# Mutating a minibinder against an HDOD domain protein

The target is an HDOD domain-containing protein from Gammaproteobacteria. Its binding site spans helices and loops, and offers hydrophobic side chains, exposed backbone and several acidic residues.

Target sequence: MAIDATEVPDLVEQMPAFPQGVTKVLDLASRPDCAPKALVQVIEHDPVMTMKVLKLVNSAYFGLSRPINSINHGVVYVGINTIKNLALSIAAIGMLPKSNKAGLDMNQFLAHSLGVASVAKLLATHLGVPDKDATDFFVAGLLHDFGKVVLAQFKSDEFRLCLDQAAEQERSLHEVELESQGISHDEIGGRLAEVWKLPPALAHAIHHHHHPEHGAEDLGDGMCEAVFAANQIVRTLGFGDAGNPVIAEFPPLVSERFGNDLSGLMSVLGDLSGEMEKARLFTQL

The starting design is an 85-residue minibinder that meets the site with two helices: RRRRRRRRRRRISSLLTRRQRRRLRRHVRQVVKQYRRARRKGWSRSKARRTQRNALIFFFADVLGLDDDEIEELFEEYEDELADF

Computed backbone of the complex, before any changes:
Amino acid sequence: MAIDATEVPDLVEQMPAFPQGVTKVLDLASRPDCAPKALVQVIEHDPVMTMKVLKLVNSAYFGLSRPINSINHGVVYVGINTIKNLALSIAAIGMLPKSNKAGLDMNQFLAHSLGVASVAKLLATHLGVPDKDATDFFVAGLLHDFGKVVLAQFKSDEFRLCLDQAAEQERSLHEVELESQGISHDEIGGRLAEVWKLPPALAHAIHHHHHPEHGAEDLGDGMCEAVFAANQIVRTLGFGDAGNPVIAEFPPLVSERFGNDLSGLMSVLGDLSGEMEKARLFTQL
Amino acid sequence: RRRRRRRRRRRISSLLTRRQRRRLRRHVRQVVKQYRRARRKGWSRSKARRTQRNALIFFFADVLGLDDDEIEELFEEYEDELADF
């Protein structure tokens, strides 16, 4: 039959855990008294992570006038929250499987996820979110579809049927998942975020990204709405493919948040070619 | 006669993989649907077309890797689907 909701905890626990360094970064960052030095030291104990963080900070994505050569300098230029979010993003990308038996194209999935991450961060800026906090929107966008990775890896037959049906019938993937399997990837993704101990705003945005109106009103300062909107923008551009062929209309909550429908928001944002090119920099790590 | 000449041309879509061609057809339909939604919400034809056409150009150029001439031929190939534009 379908996927029983009671098996979801076991499914998400089969996903790899974050490297201990990243788990420690998340724990330190959750503390109100966290010293930036402690967080920097955790990252610096991982030379590969350090190299990748510095590569991203020095990339066109951040556009610094001169390169930096230490995590401490990175904190000065982009802020400790951005450094945390880069480490988290790098770890999450590194945990993606190369392939699966459900037929989810992992390269297209990553491209979609990075596109949504980049547009969500851009939308945060348009909402007046400070640059240091805008990278939280990037992470929410990057991780929003990771429930599909759980399904593709551990319920591959069931998920293949959903992917095929959504494509053939041109229906929203989460609706097909609910009808045929009894649970959707956004709910599974929300449970994964809880197991990974992600900050509540991120977990909330991941869980509710198809139904922003169902989430807590004050949590995330428009993050859930931004992820929803970024999804529709990225699908309109055709950047990547995560198995959902449908571009949804904005519900009233999203239209009110941005003061525009989808077409209006895209018109205001203008040419997104540069933004998508920047998102691809994350695949070159 | 115009239809016959069009059917005789080597279609740009034939240079794509089977998977890419399926993706292309679905994407064009979805973007046309978005154009129609914008028009129903009161957007002018020129404003709605500009947004959706730019999105298609992005897809053809950046995702499919087509050059300007190939993009124009692909627009011609899909003229029936894009008639509202």

All structures and binding effects described here come from computation, not from measurement. Each mutant is made from the best design so far, called the template, and compared with it.

1. Is predicted binding up, down or flat after Q30A/F58E? Binder Gln30 lies against target Pro245 and Ile247 and hydrogen-bonds to the Ile247 backbone, while Phe58 rests among target Leu237, Phe239, Ser273 and Met276. Binding is sharply down, and the mutant cannot be placed reliably on the target. A charge in a largely hydrophobic patch is probably costly, and alanine cannot make glutamine's hydrogen bond, so either change could be responsible.

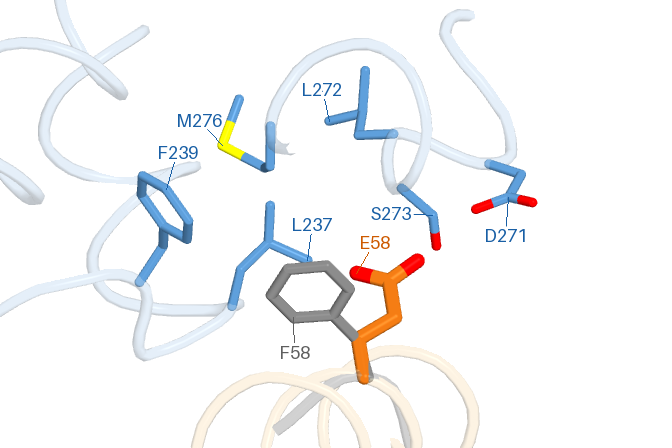
F58E laid onto the template's pose near target Leu237, Phe239, Ser273 and Met276, with the old side chain gray, the new one orange and target residues blue. The close-ups each come from a single predicted structure, whose polar contacts are dashed; the text follows the consensus of the predictions, so the two can differ.

2. What does R19E/D62N do to affinity? Binder Arg19 only grazes target Asp105, as binder Asp62 does target Arg280. The pair lowers predicted affinity. Asn62 hydrogen-bonds to target Ser273 and, through its own backbone, to Arg280, but Glu19 sits near the like-charged target Asp241. That repulsion, along with the loss of binder Gln34's bond to the target backbone, may outweigh the gains.

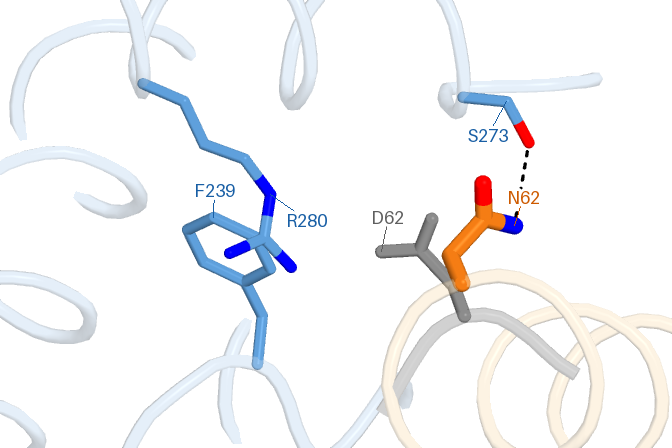
D62N with target Phe239, Ser273 and Arg280.

3. If R23K/H27R were built, would it beat the template? Binder Arg23 hydrogen-bonds to target Gln108 and the backbone of Gly238 and Gly240, while His27 leans on target Thr236 and bonds to its backbone. Probably not: it is predicted to fall far short, with no dependable bound arrangement. Bonds to backbone demand precise geometry, which a long arginine in place of a compact ring may upset, though the lysine could also contribute.

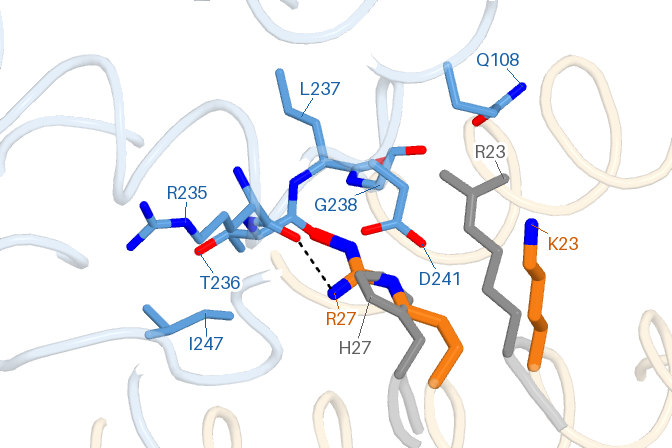
R23K/H27R with target Gln108, Thr236, Gly238 and Asp241.

4. How does R1L affect recognition of the target? Arg1, at the start of the binder chain, makes no lasting contact with it. Predicted recognition looks essentially the same. Leu1 makes no lasting contact either, which likely explains the indifference, and the mutation is not kept.

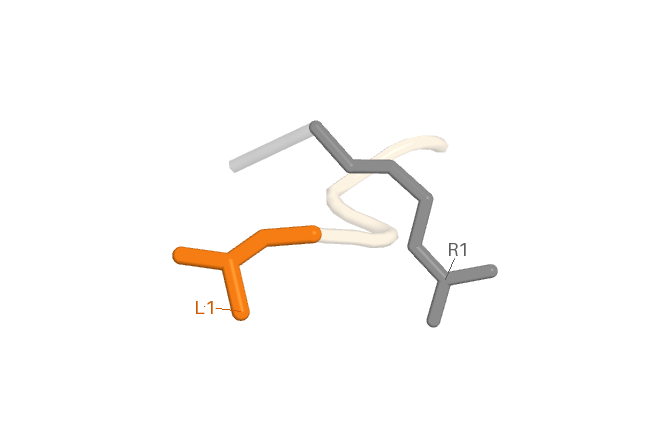
R1L, with the old binder laid onto the new pose and no target residue near enough to draw.

5. Up, down or flat: where does binding go with R23K/Q34L? Binder Arg23 bonds to target Gln108, Gly238 and Gly240, and Gln34 both touches target Ile247 and hydrogen-bonds to its backbone. Computed binding goes down. Lys23 keeps the same partners, while Leu34 contacts target Thr236 and Ile247 but cannot make the hydrogen bond. That loss may matter, or lysine may hold its partners less firmly than arginine's broad guanidinium group does.

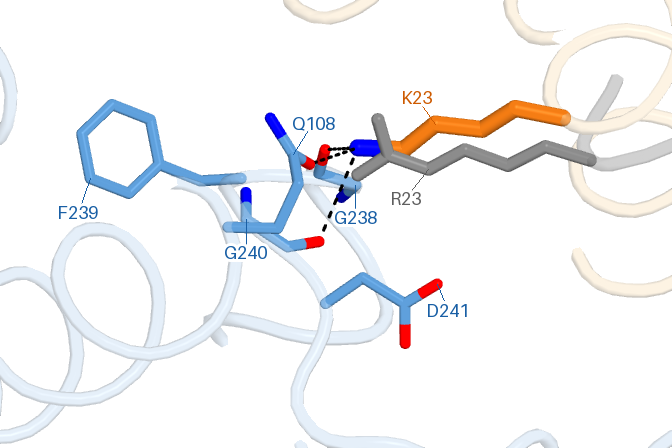
R23K with target Gln108 and Gly238 through Asp241.

6. What happens to affinity with R23K/A55V? Binder Arg23 has the hydrogen bonds just described, and Ala55, on the second helix, sits against target Thr236. Modelled affinity drops. Lys23 again keeps its partners and Val55 still meets Thr236, but binder His27 loses its hold on that threonine and touches target Leu237 instead. The branched valine may crowd the spot, although its effect cannot be separated from the lysine's.

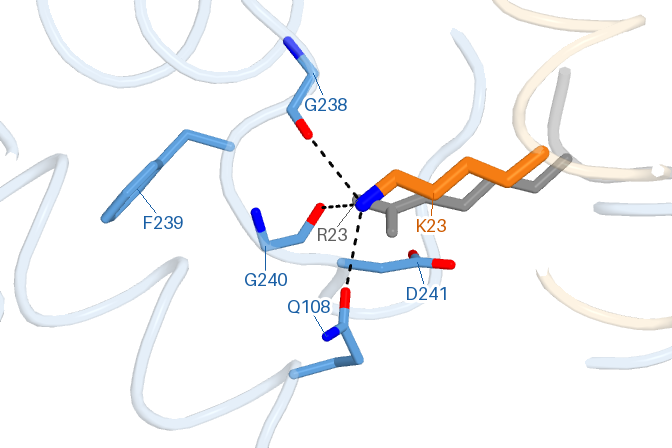
R23K beside target Gln108, Gly238, Phe239, Gly240 and Asp241.

7. Would R37K/A55L outdo the template? Binder Arg37 forms a salt bridge with target Glu249 and a hydrogen bond to the Ile247 backbone, and Ala55 touches target Thr236. Probably not; it is expected to bind far less well. Lys37 keeps only the salt bridge. Leu55 still contacts Thr236, but binder His27 again lets go of that residue. Lost backbone bonds and crowding plausibly add up.

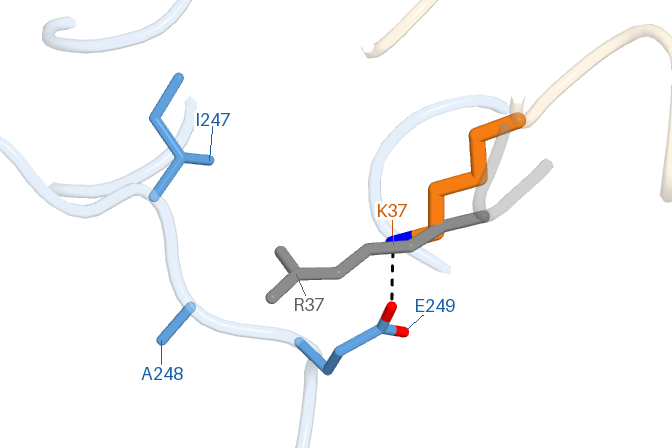
R37K with target Ile247, Ala248 and Glu249.

8. How well does the binder recognise the target after A38V/D62A? Its Ala38 and Asp62 only brush target Ser263 and Arg280, respectively. Predicted recognition suffers badly. Val38 remains a marginal contact, and the Ala62 backbone bonds to Arg280. However, binder Gln34 and Arg37 both lose their bonds to the target's Ile247 backbone, which suggests that the first helix sits less favorably.

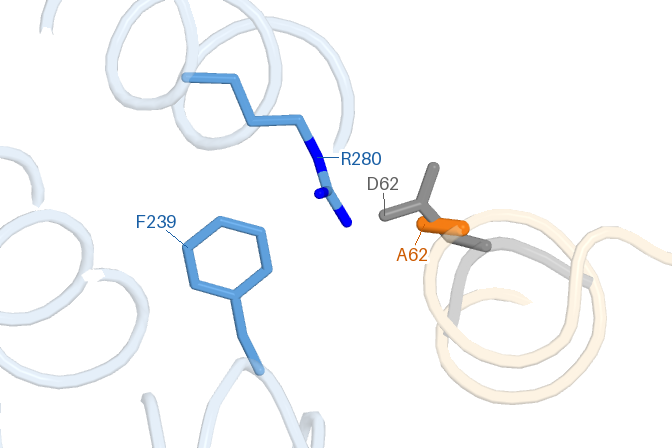
D62A with target Phe239 and Arg280.

9. Does binding rise, fall or hold after R26Y/V63I? Binder Arg26 touches target Ala167 and bonds to its backbone, while Val63 lies at the fringe of target Leu237, Gly238 and Phe239. Predicted binding falls. Tyr26 lies against target Glu170 and Pro245, and Ile63 reaches Phe239. The added packing may not repay the loss of a hydrogen bond and a positive charge in acidic surroundings.

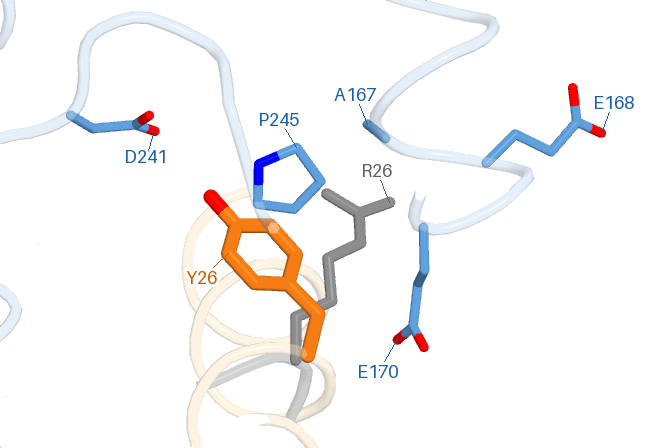
R26Y with target Ala167, Glu168, Glu170, Asp241 and Pro245.

10. What does A55M alone do to affinity? The methyl group of binder Ala55 rests on target Thr236. The mutation greatly lowers computed affinity and leaves no trustworthy model of the complex. Together with the valine and leucine mutants, this suggests that there is room here only for a small side chain.

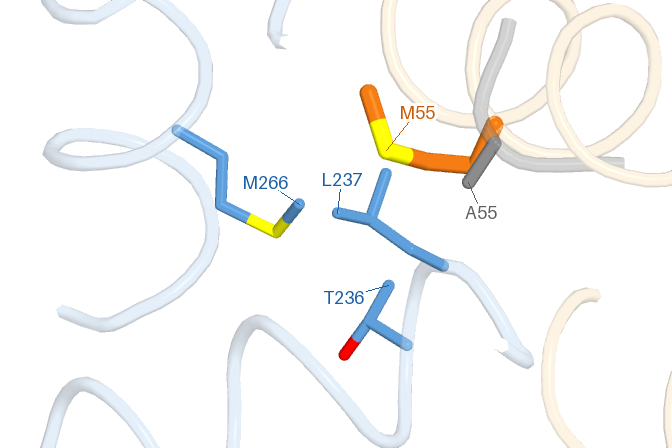
A55M with target Thr236, Leu237 and Met266.

11. Assuming I12V/F59Y were made, would it bind better than the template? Binder Ile12 sits in a loop without lasting target contact, and Phe59 lies against target Gly238. Most likely yes, according to the prediction, and this mutant becomes the template. Val12 still makes no lasting contact, while Tyr59 covers target Leu237 as well as Gly238. Elsewhere, binder Arg23 gains a salt bridge with target Asp241, and binder Arg26 and Gln30 add contacts with target Glu170 and Val246, respectively. Tyrosine, which keeps the ring and adds a hydroxyl, is the likelier cause, but it is not tested alone.

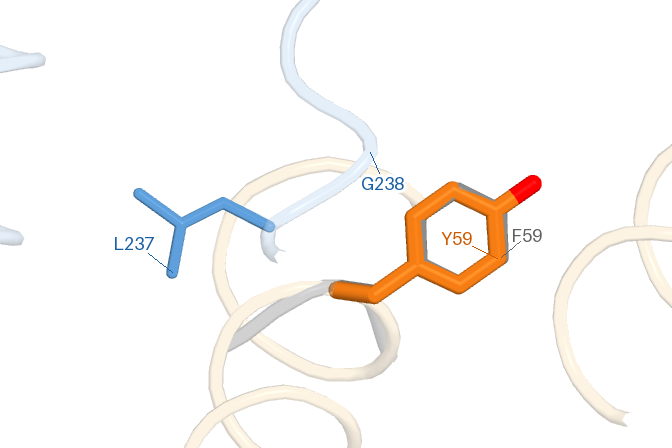
F59Y with target Leu237 and Gly238.

12. What is the effect of A38L/K41E on recognition? Binder Ala38 skims target Ser263, while Lys41 forms a salt bridge with target Glu249 and touches Asp261. Modelled recognition suffers greatly, and the mutant's position on the target is uncertain. Glu41 would face acidic residues, so repulsion is a likely reason, and leucine's bulk may add to it.

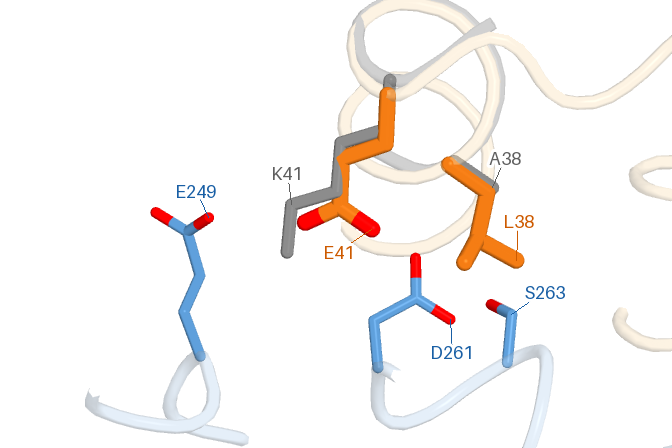
A38L/K41E laid onto the template's pose, with target Glu249, Asp261 and Ser263.

13. Is binding up, down or flat with R26S/Y59E? Binder Arg26 lies along target Ala167 and Glu170, and Tyr59 against target Leu237 and Gly238. Predicted binding is far down, with no reliable structure to inspect. Serine is probably too short to stand in for arginine, and glutamate puts a charge where an aromatic ring fits.

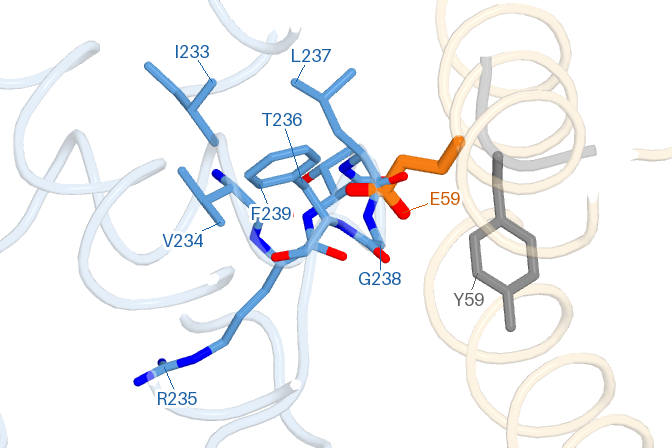
Y59E laid onto the template's pose, with target Ile233 through Phe239.

14. What does F58L do to affinity? The ring of binder Phe58 nestles among target Leu237, Phe239, Ser273 and Met276. The mutation lowers predicted affinity steeply, and no convincing bound arrangement emerges. Since leucine is also hydrophobic, the patch appears to need the size and flat shape of the ring.

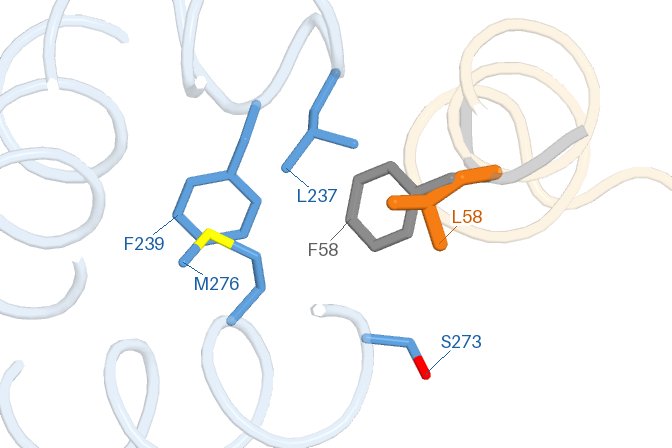
F58L laid onto the template's pose, with target Leu237, Phe239, Ser273 and Met276.

15. Would T51V beat the template, in which binder Thr51 makes only glancing contact with target Ser263, Met266 and Ser267? Most likely yes: predicted binding improves, and the mutation is kept. Val51 settles against Met266 and Ser267, and the backbone of binder Asp62 gains a hydrogen bond to target Arg280. Valine swaps threonine's hydroxyl for a methyl at nearly the same size, which probably suits the nonpolar methionine.

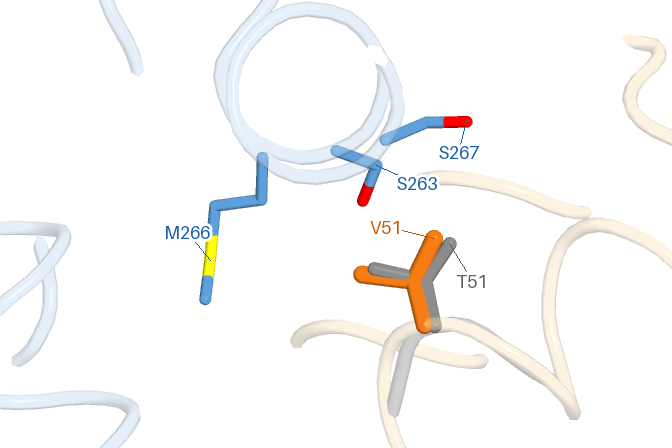
T51V with target Ser263, Met266 and Ser267.

The best design overall carries I12V/T51V/F59Y and is predicted to bind better than the start: RRRRRRRRRRRVSSLLTRRQRRRLRRHVRQVVKQYRRARRKGWSRSKARRVQRNALIFYFADVLGLDDDEIEELFEEYEDELADF

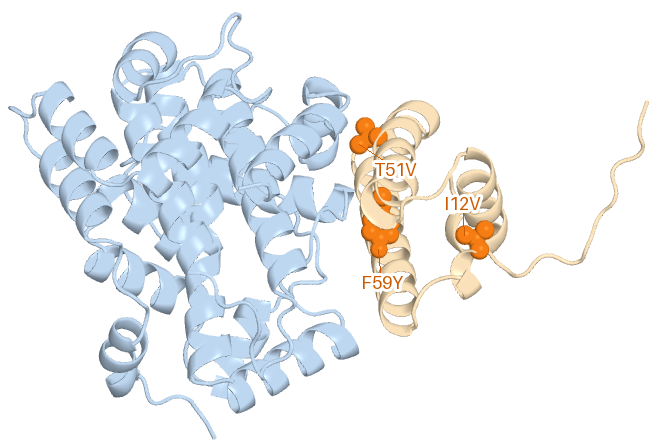
The final complex, with the target pale blue, the binder pale orange and the side chains changed by I12V/T51V/F59Y as orange spheres.

On the binder's first helix, the predictions favor polar side chains that bond to exposed target backbone: Arg23, Arg26, His27, Gln30, Gln34 and Arg37. They also favor positive charge facing the acidic residues, with binder Arg23 at target Asp241, Arg29 at Glu170, and Arg37 and Lys41 at Glu249. The evidence here comes from modelled contacts and paired mutations, so each residue's share is uncertain. Binder Trp43 and Gln52 add hydrogen bonds to target Asp261 and Ser263 but, like Arg29, are never varied.

On the binder's second helix, the predictions favor a close fit: valine at 51, alanine at 55, phenylalanine at 58 and an aromatic ring, probably best as tyrosine, at 59. They argue against enlarging Ala55, removing the Phe58 ring, trading backbone hydrogen bonds for extra packing, and placing negative charge near the target's acidic residues or its hydrophobic patch.